# Nanobody substitutions against a Hyphomonas protein

The target is the twin-arginine translocation pathway signal protein from unclassified Hyphomonas.

Target sequence: MATACNSLPNEISRQDIDSESQQALNKLTSENSAARAIAGQSRAVLIFPSIVKAGLGVGGAFGEGQMRKGGVVTDYYSTFTGSWGLQAGAQKYGYAVFLMNNDAVKYVEDSDGWEIGVGPTVVLVNAGMAENLSTSTLKEDAYAFIFDQKGLMAGVSIEGTKITKLEK

Starting nanobody, numbered sequentially: QVQLQESGGGLVQAGGSLRLSCAASGTTFRIAYNGWYRQAPGKQREWVAGILPSGATYYADFVKGRFTISRDNAKNTVFLQMNSLKPEDTAVYYCNRVELDGDKIYAPWGKGTQVTVSS

Structure prediction before any mutation:
Amino acid sequence: MATACNSLPNEISRQDIDSESQQALNKLTSENSAARAIAGQSRAVLIFPSIVKAGLGVGGAFGEGQMRKGGVVTDYYSTFTGSWGLQAGAQKYGYAVFLMNNDAVKYVEDSDGWEIGVGPTVVLVNAGMAENLSTSTLKEDAYAFIFDQKGLMAGVSIEGTKITKLEK
Amino acid sequence: QVQLQESGGGLVQAGGSLRLSCAASGTTFRIAYNGWYRQAPGKQREWVAGILPSGATYYADFVKGRFTISRDNAKNTVFLQMNSLKPEDTAVYYCNRVELDGDKIYAPWGKGTQVTVSS
């Protein structure tokens, strides 16, 4: 059985996703100047404010989120990342992917499940890269941030991440 | 505090079916994830299936369409329908849930239910 294919989040879940997404984006862009600059040049953002991992054994990380264009929610998405660097205990973190051009946005919107690494180029912005990005030309199709309450997370990977639009 | 209890395990012949249930009781915060895991003797606990609040479902590759996760929100219960069982599916099956209260994370595990598949 593949990913879920026919459910929009119910109204309460949508309200939670919207509120948490706005809070996560506000926090990320207020605290990180690179994220703020990238967000300002982006055409859209995929934001998953509460990705969770159970913290035991081989497993994955899961979350629900949304695409926003110009601050407006356009669609809801789920995400799954297979095992990547086992972390101690249960975890909750945010994941934002800023899409920098209309072709990248259209690719994601039209895909039947987007696997990061296929189609648009995606770069994960770590703390070191974030310090230098303000002086560089932004050339990638997308920039990703993985963050928690303390800021950008170290030792994480976007490899093996699938992002799936939830049906309207 | 949420407590999880699995039921429905047992002994079944290869090719058979079992339906596992995971009933939740106690105080519930916002549910972010429900999942099933399994652990055979001497092996690491491995993920089997997961379901998100939206109803989106995900399965480990070894499931190959044989198992179905579902949820009954009114009964606060998560199910795992296991069909076409193989001896390799023999394990203790655990359910788990992740709940969020703002920044606080609660990730309780059930006590497990034994599934034994005879050849």

All structures and outcomes here are computed predictions of the interface, not measurements.

## Mutant 1

Problem: Would Y33T+L52A+T57E improve the starting binder?

Solution: Probably not; it looks far worse, with no reliable placement on the target. Binder Tyr33 and Leu52 originally rest against target Phe62, with Leu52 also reaching Glu64. Shrinking both may uncover the aromatic ring, though T57E could contribute.

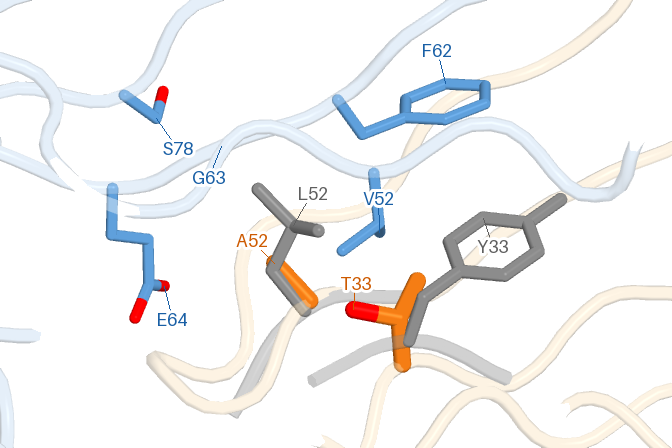
L52A and Y33T overlaid on the earlier pose near target Phe62 and Glu64, with old side chains gray, new ones orange and target residues blue. Only one of the repeated predictions is pictured each time, with dashes for its possible hydrogen bonds; the description keeps to bonds found in a majority of the models.

## Mutant 2

Problem: Is predicted binding lower or higher after G55R+Y59R+D103G?

Solution: Neither; essentially the same, so the baseline stays. Neither new arginine engages the target steadily. Binder Asp103 gives up its salt bridge to target Lys92 and hydrogen bond to Gln149, and the pose shifts. These exposed polar contacts may be dispensable, or offset by new CDR1 contacts.

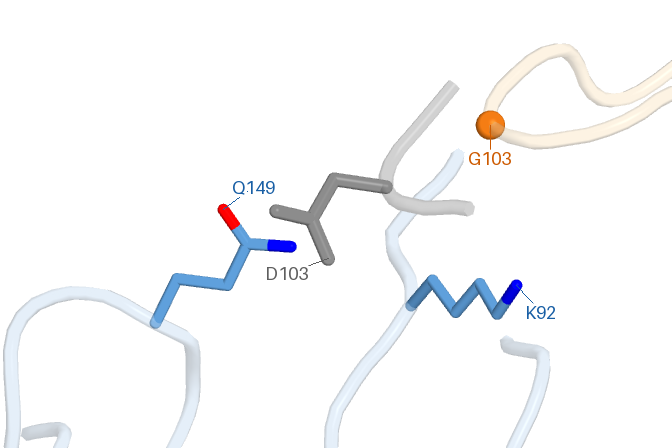
D103G beside target Lys92 and Gln149.

## Mutant 3

Problem: Relative to the baseline, would R30D+A32L+L52Y be expected to raise or lower binding?

Solution: Lower it sharply, most likely; no dependable complex emerges. In the baseline, binder Arg30 forms salt bridges with target Asp16 and Glu20, which aspartate should repel. Tyrosine may also crowd binder Leu52's site, but the effects cannot be separated.

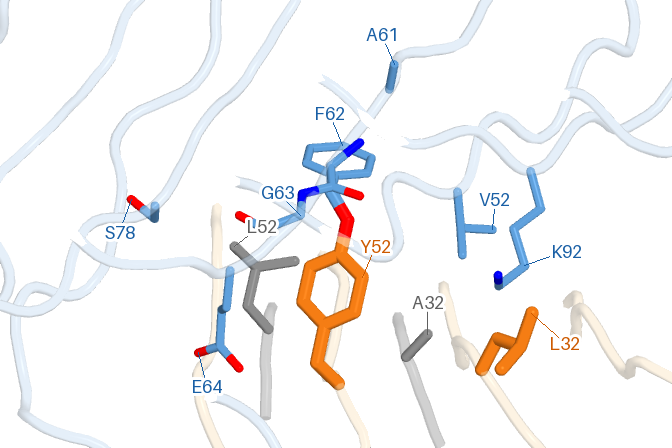
L52Y and A32L near target Val52, Phe62 and Glu64.

## Mutant 4

Problem: True or false: Y58R+L100V+I105V weakens predicted binding.

Solution: True. Binder Arg58 still lies against target Phe62 and Phe80 but lacks tyrosine's hydrogen bond to Ser78. In CDR3, Val100 no longer reaches target Val52, and Val105 loses Ala90 and Gln91. The shorter side chains plausibly cover too little surface.

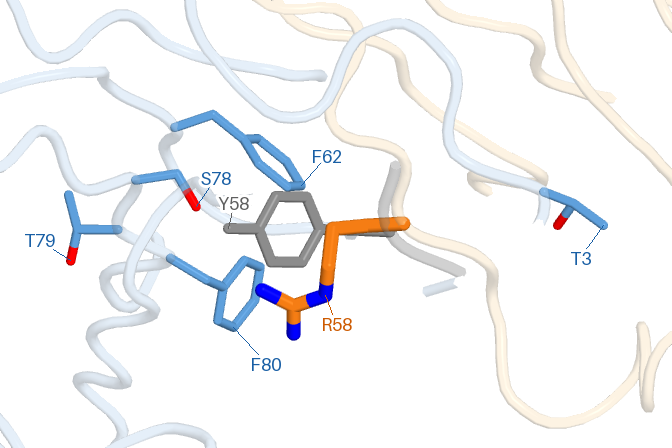
Y58R beside target Phe62, Ser78 and Phe80.

## Mutant 5

Problem: Would R30Y+S54G+D103V make the binder better?

Solution: Probably not; it looks much worse and cannot be placed with confidence. The substitutions remove the charges that pair with target Asp16, Glu20 and Lys92, plus the serine hydroxyl that bonds to target Glu64. Mutant 2 tolerates losing binder Asp103, so the other two are likelier causes.

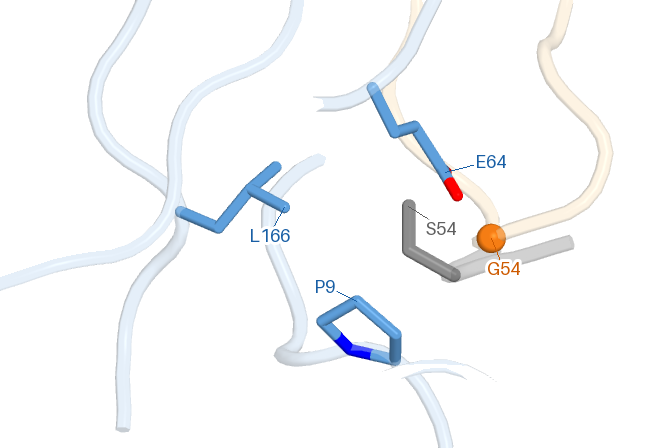
S54G near target Pro9, Glu64 and Leu166.

## Mutant 6

Problem: Does S54R+A56L+I105R leave predicted binding lower or higher?

Solution: Far lower, with no trustworthy pose. Binder Ile105 normally lies along target Ala90, Gln91 and Lys92, where arginine would bring like charges together. The larger residues at binder positions 54 and 56 might also disturb CDR2's fit beside target Glu64.

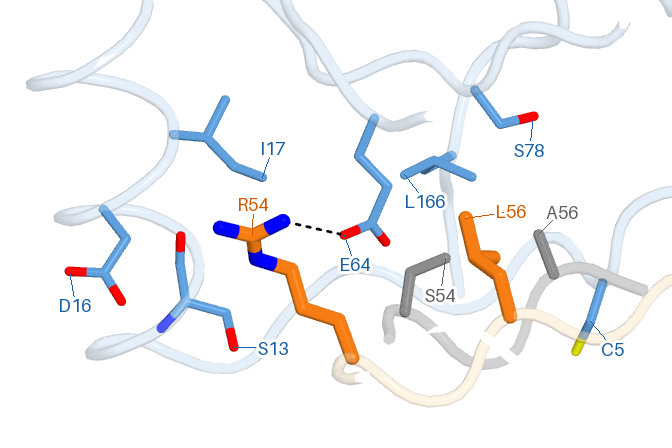
S54R and A56L near target Ile17, Glu64, Ser78 and Leu166.

## Mutant 7

Problem: Should A32I+P53G+A107D raise or lower binding relative to the baseline?

Solution: Lower it, most likely. Binder Ile32 keeps alanine's contact with target Val52, and Asp107 settles against target Ala90, but Gly53 largely loses proline's contact with target Glu64. Replacing rigid proline may loosen CDR2.

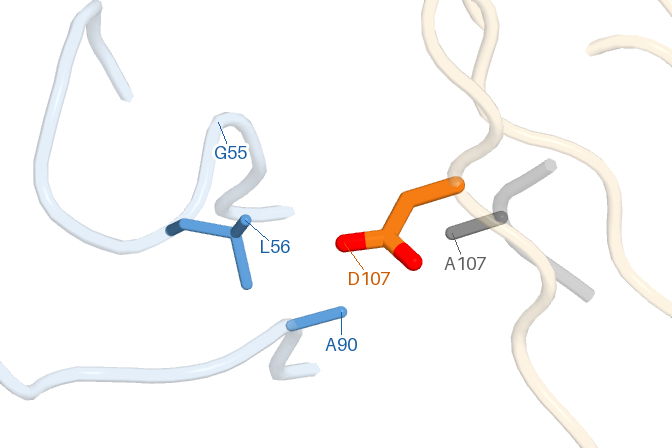
A107D near target Gly55, Leu56 and Ala90.

## Mutant 8

Problem: True or false: Y33F+P53S+A107D is predicted to weaken the binder.

Solution: True. Binder Phe33 adds target Phe80 to its Phe62 contact, and Asp107 hydrogen-bonds to the backbone of target Gly55. However, Ser53 only grazes target Glu64, and the pose shifts, breaking binder Arg30's salt bridges. Losing proline is again a suspect.

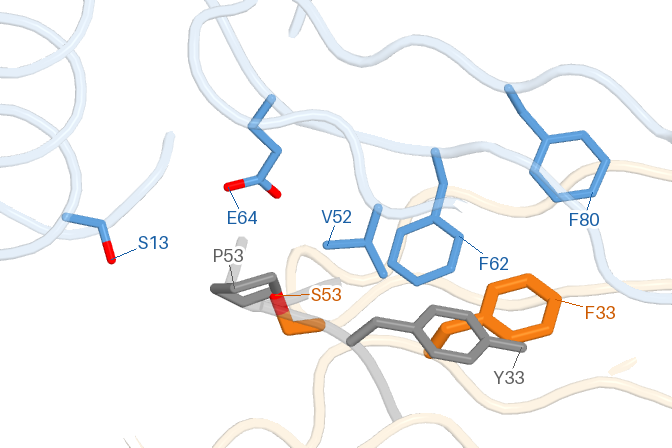
Y33F and P53S near target Phe62, Glu64 and Phe80.

## Mutant 9

Problem: Would S54L make the binder better?

Solution: Probably, yes, and it becomes the baseline. In CDR2, serine's side-chain hydrogen bond to target Glu64 goes, while the backbone bond remains. Leucine nestles among target Arg14, Ile17, Glu64, Tyr76 and Leu166, and burying this partly hydrophobic pocket likely outweighs the lost bond. The pose also shifts, pairing binder Ile31's backbone with target Asn10 and Ile12.

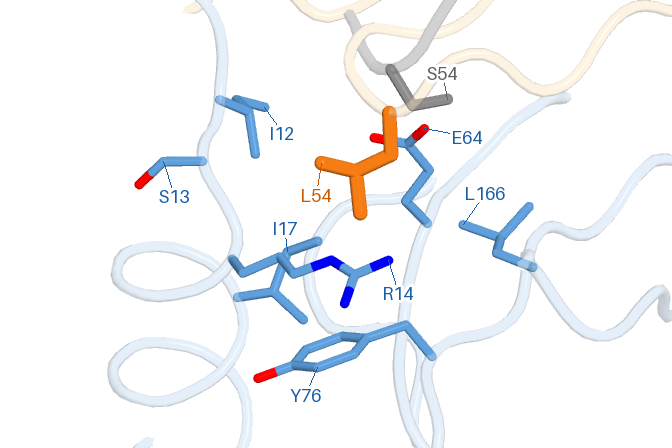
S54L among target Arg14, Ile17, Glu64, Tyr76 and Leu166.

## Mutant 10

Problem: Is predicted binding lower or higher after G26S+T28W+V98W?

Solution: Higher, and all three substitutions join S54L in the baseline. Binder Val98 touches target Val52 and Ala54; tryptophan's broad ring extends to Lys53 and Gln91 as well. Binder Ser26 and Trp28 make no lasting contact, so Trp98 is the likeliest contributor, although it is not tested alone and the pose moves.

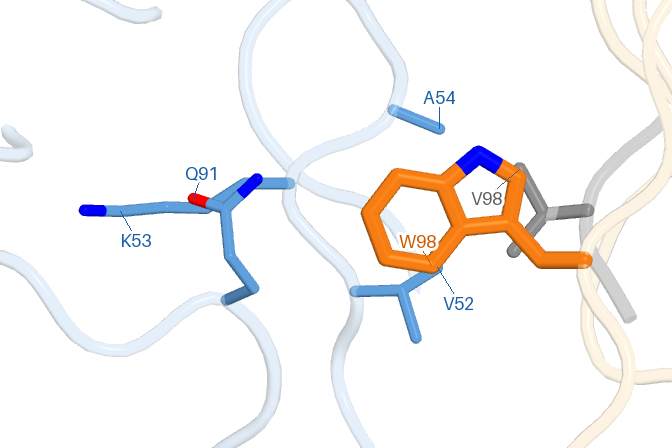
V98W against target Val52, Lys53, Ala54 and Gln91.

## Mutant 11

Problem: Would P53H be expected to raise or lower the baseline's binding?

Solution: Lower it greatly, most likely. Histidine trades proline's packing against target Glu64 for a backbone hydrogen bond to it and a hydrogen bond to Ser13. Meanwhile, binder Tyr37 and Trp47 lose target Leu56 and Gly55, respectively. The new bonds apparently cannot replace proline's compact shape and rigidity.

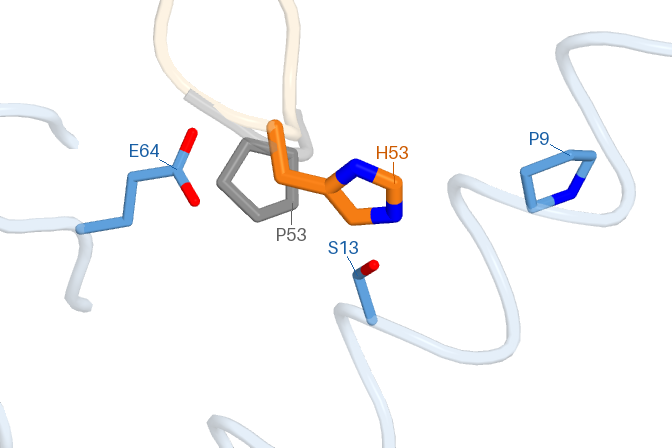
P53H near target Ser13 and Glu64.

## Mutant 12

Problem: True or false: A32G+Y33F+G55H weakens predicted binding.

Solution: True, severely; no convincing complex forms. In the baseline, binder Tyr33 meets target Val52, Ala54 and Phe62, while binder Ala32 and Gly55 scarcely reach the target. Phenylalanine retains the ring, so adding one glycine and removing another may instead upset the loops. The contacts do not settle it.

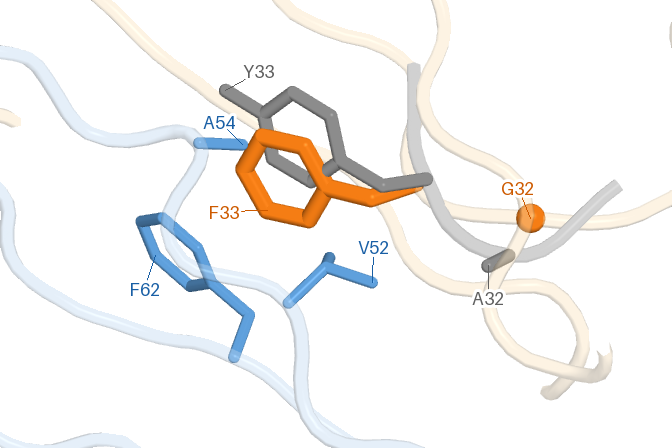
Y33F and A32G overlaid on the earlier pose near target Val52, Ala54 and Phe62.

## Mutant 13

Problem: Would A32P+L100F+I105T improve the binder?

Solution: Probably not; it looks far worse. Binder Pro32 moves against target Val52, and Phe100 adds target Ser50 to leucine's contacts. But Thr105 loses isoleucine's hold on target Gln91 and Lys92, and binder Asp103's salt bridge disappears. Small, polar threonine may cover lysine's aliphatic stem poorly, and proline may strain CDR1.

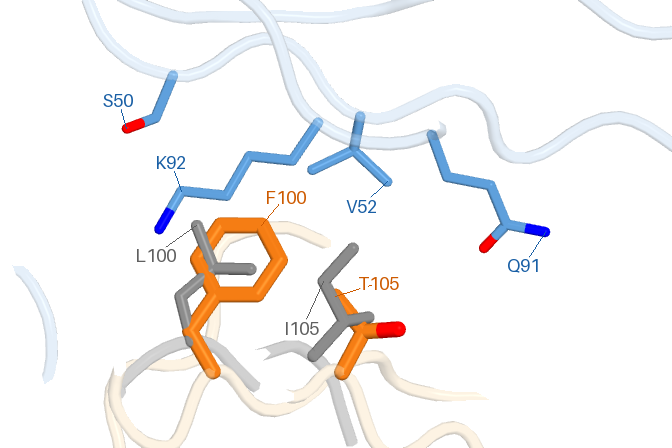
L100F and I105T near target Ser50, Val52, Gln91 and Lys92.

## Mutant 14

Problem: Is predicted binding lower or higher after Y58Q?

Solution: Lower. Glutamine keeps the contact with target Phe80 but loses Phe62 and the hydrogen bond to Ser78, and the pose shifts. Together with mutant 4, this suggests that the site suits tyrosine's combination of a flat ring and a hydroxyl.

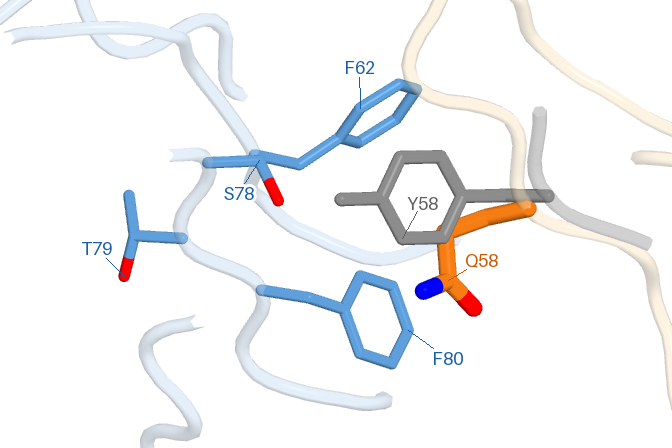
Y58Q beside target Phe62, Ser78 and Phe80.

## Mutant 15

Problem: Relative to the baseline, should L52F raise or lower binding?

Solution: Lower it substantially, most likely. Binder Leu52 fits against target Phe62, Gly63 and Glu64. Phenylalanine loses Gly63, and the binder shifts, pulling its Tyr33 off target Phe62. Since mutants with alanine or tyrosine here also fare badly, leucine's size and shape seem to matter.

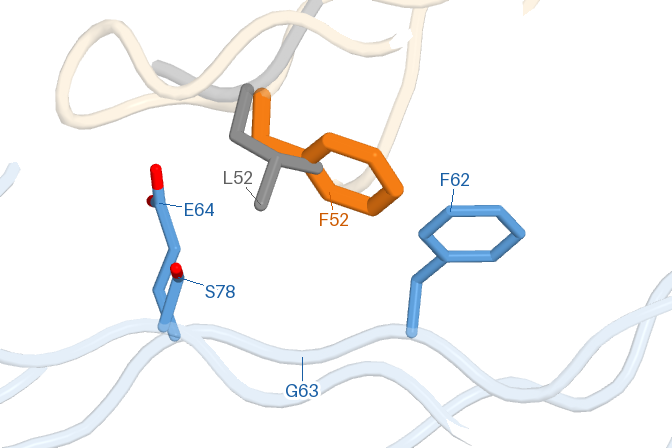
L52F against target Phe62, Gly63 and Glu64.

## Mutant 16

Problem: True or false: P53E+L54F+T57N weakens predicted binding.

Solution: True, by a wide margin, and no reliable pose remains. Glutamate replaces binder Pro53 beside the like-charged target Glu64, and phenylalanine may overfill binder Leu54's pocket. Binder Thr57 has no steady contact to lose. No individual cause is established.

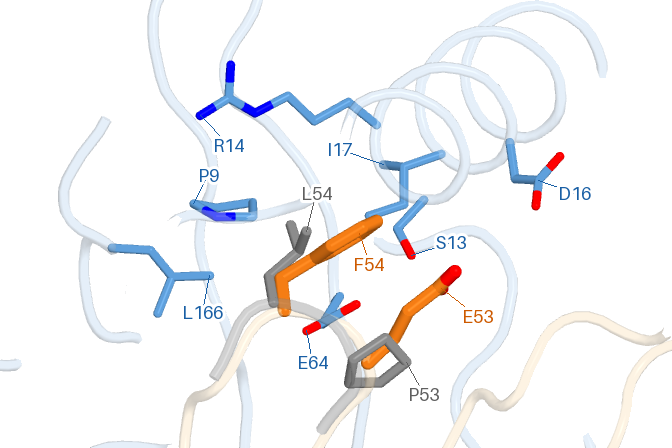
L54F and P53E overlaid on the earlier pose near target Arg14, Ile17, Glu64 and Leu166.

## Mutant 17

Problem: Would A32L+Y33F+A107D make the binder better?

Solution: Probably, yes, and all three are kept. Where alanine only brushes target Val52, binder Leu32 rests against both Val52 and Ser50. Phe33 preserves tyrosine's contacts, Asp107 makes no steady ones, and binder Asp103's salt bridge is lost. Added nonpolar coverage may explain the gain, but each substitution also occurs in a poorer mutant, so context matters.

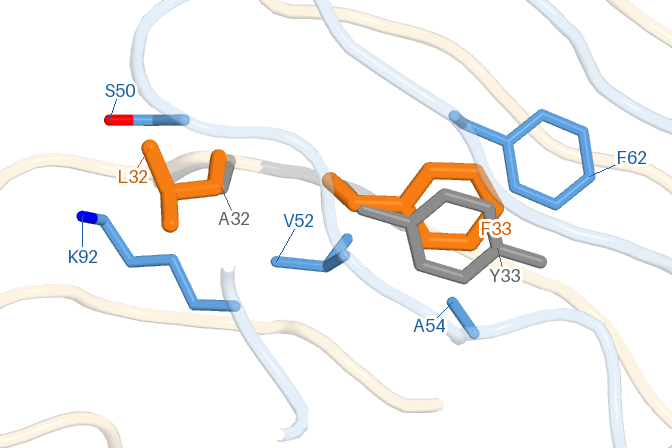
Y33F and A32L near target Ser50, Val52, Ala54 and Phe62.

## What the target wants

The best design is mutant 17, carrying G26S+T28W+A32L+Y33F+S54L+V98W+A107D. It is predicted to bind far better than the start, with a confidently modelled interface.

Final sequence: QVQLQESGGGLVQAGGSLRLSCAASSTWFRILFNGWYRQAPGKQREWVAGILPLGATYYADFVKGRFTISRDNAKNTVFLQMNSLKPEDTAVYYCNRWELDGDKIYDPWGKGTQVTVSS

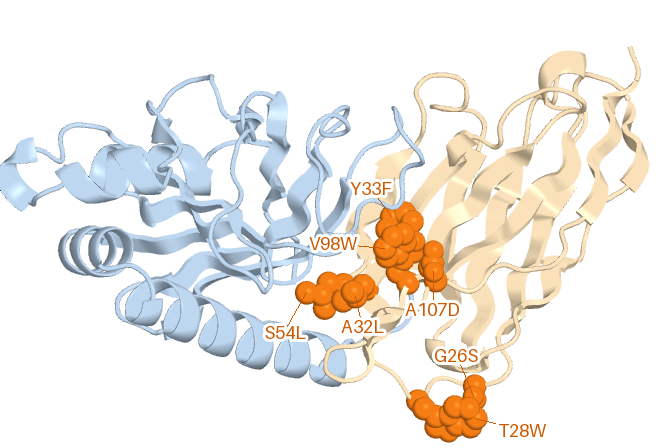
The final complex, with the target pale blue, the binder pale orange and substituted side chains as orange spheres.

The predictions favor a largely hydrophobic interface with closely fitted side chains. In CDR2, they favor Leu52 and Pro53 along the target's Phe62–Glu64 strand, Leu54 in the pocket by target Ile17, Tyr76 and Leu166, and Tyr58 spanning target Phe62, Ser78 and Phe80. Single substitutions support each of these choices.

The evidence elsewhere is less direct. The target's Val52–Ala54 loop appears to suit binder Leu32 and aromatic rings at positions 33 and 98, with framework Tyr37, Arg45 and Trp47 covering the adjoining stretch of target through Leu56. Aliphatic binder Leu100 and Ile105 flank target Lys92, while positively charged binder Arg30 complements target Asp16 and Glu20.

The predictions argue against resizing binder Leu52, replacing Pro53 or Tyr58, removing Arg30's charge, and putting smaller or charged residues at position 105. They also discourage trading a snug fit for extra hydrogen bonds.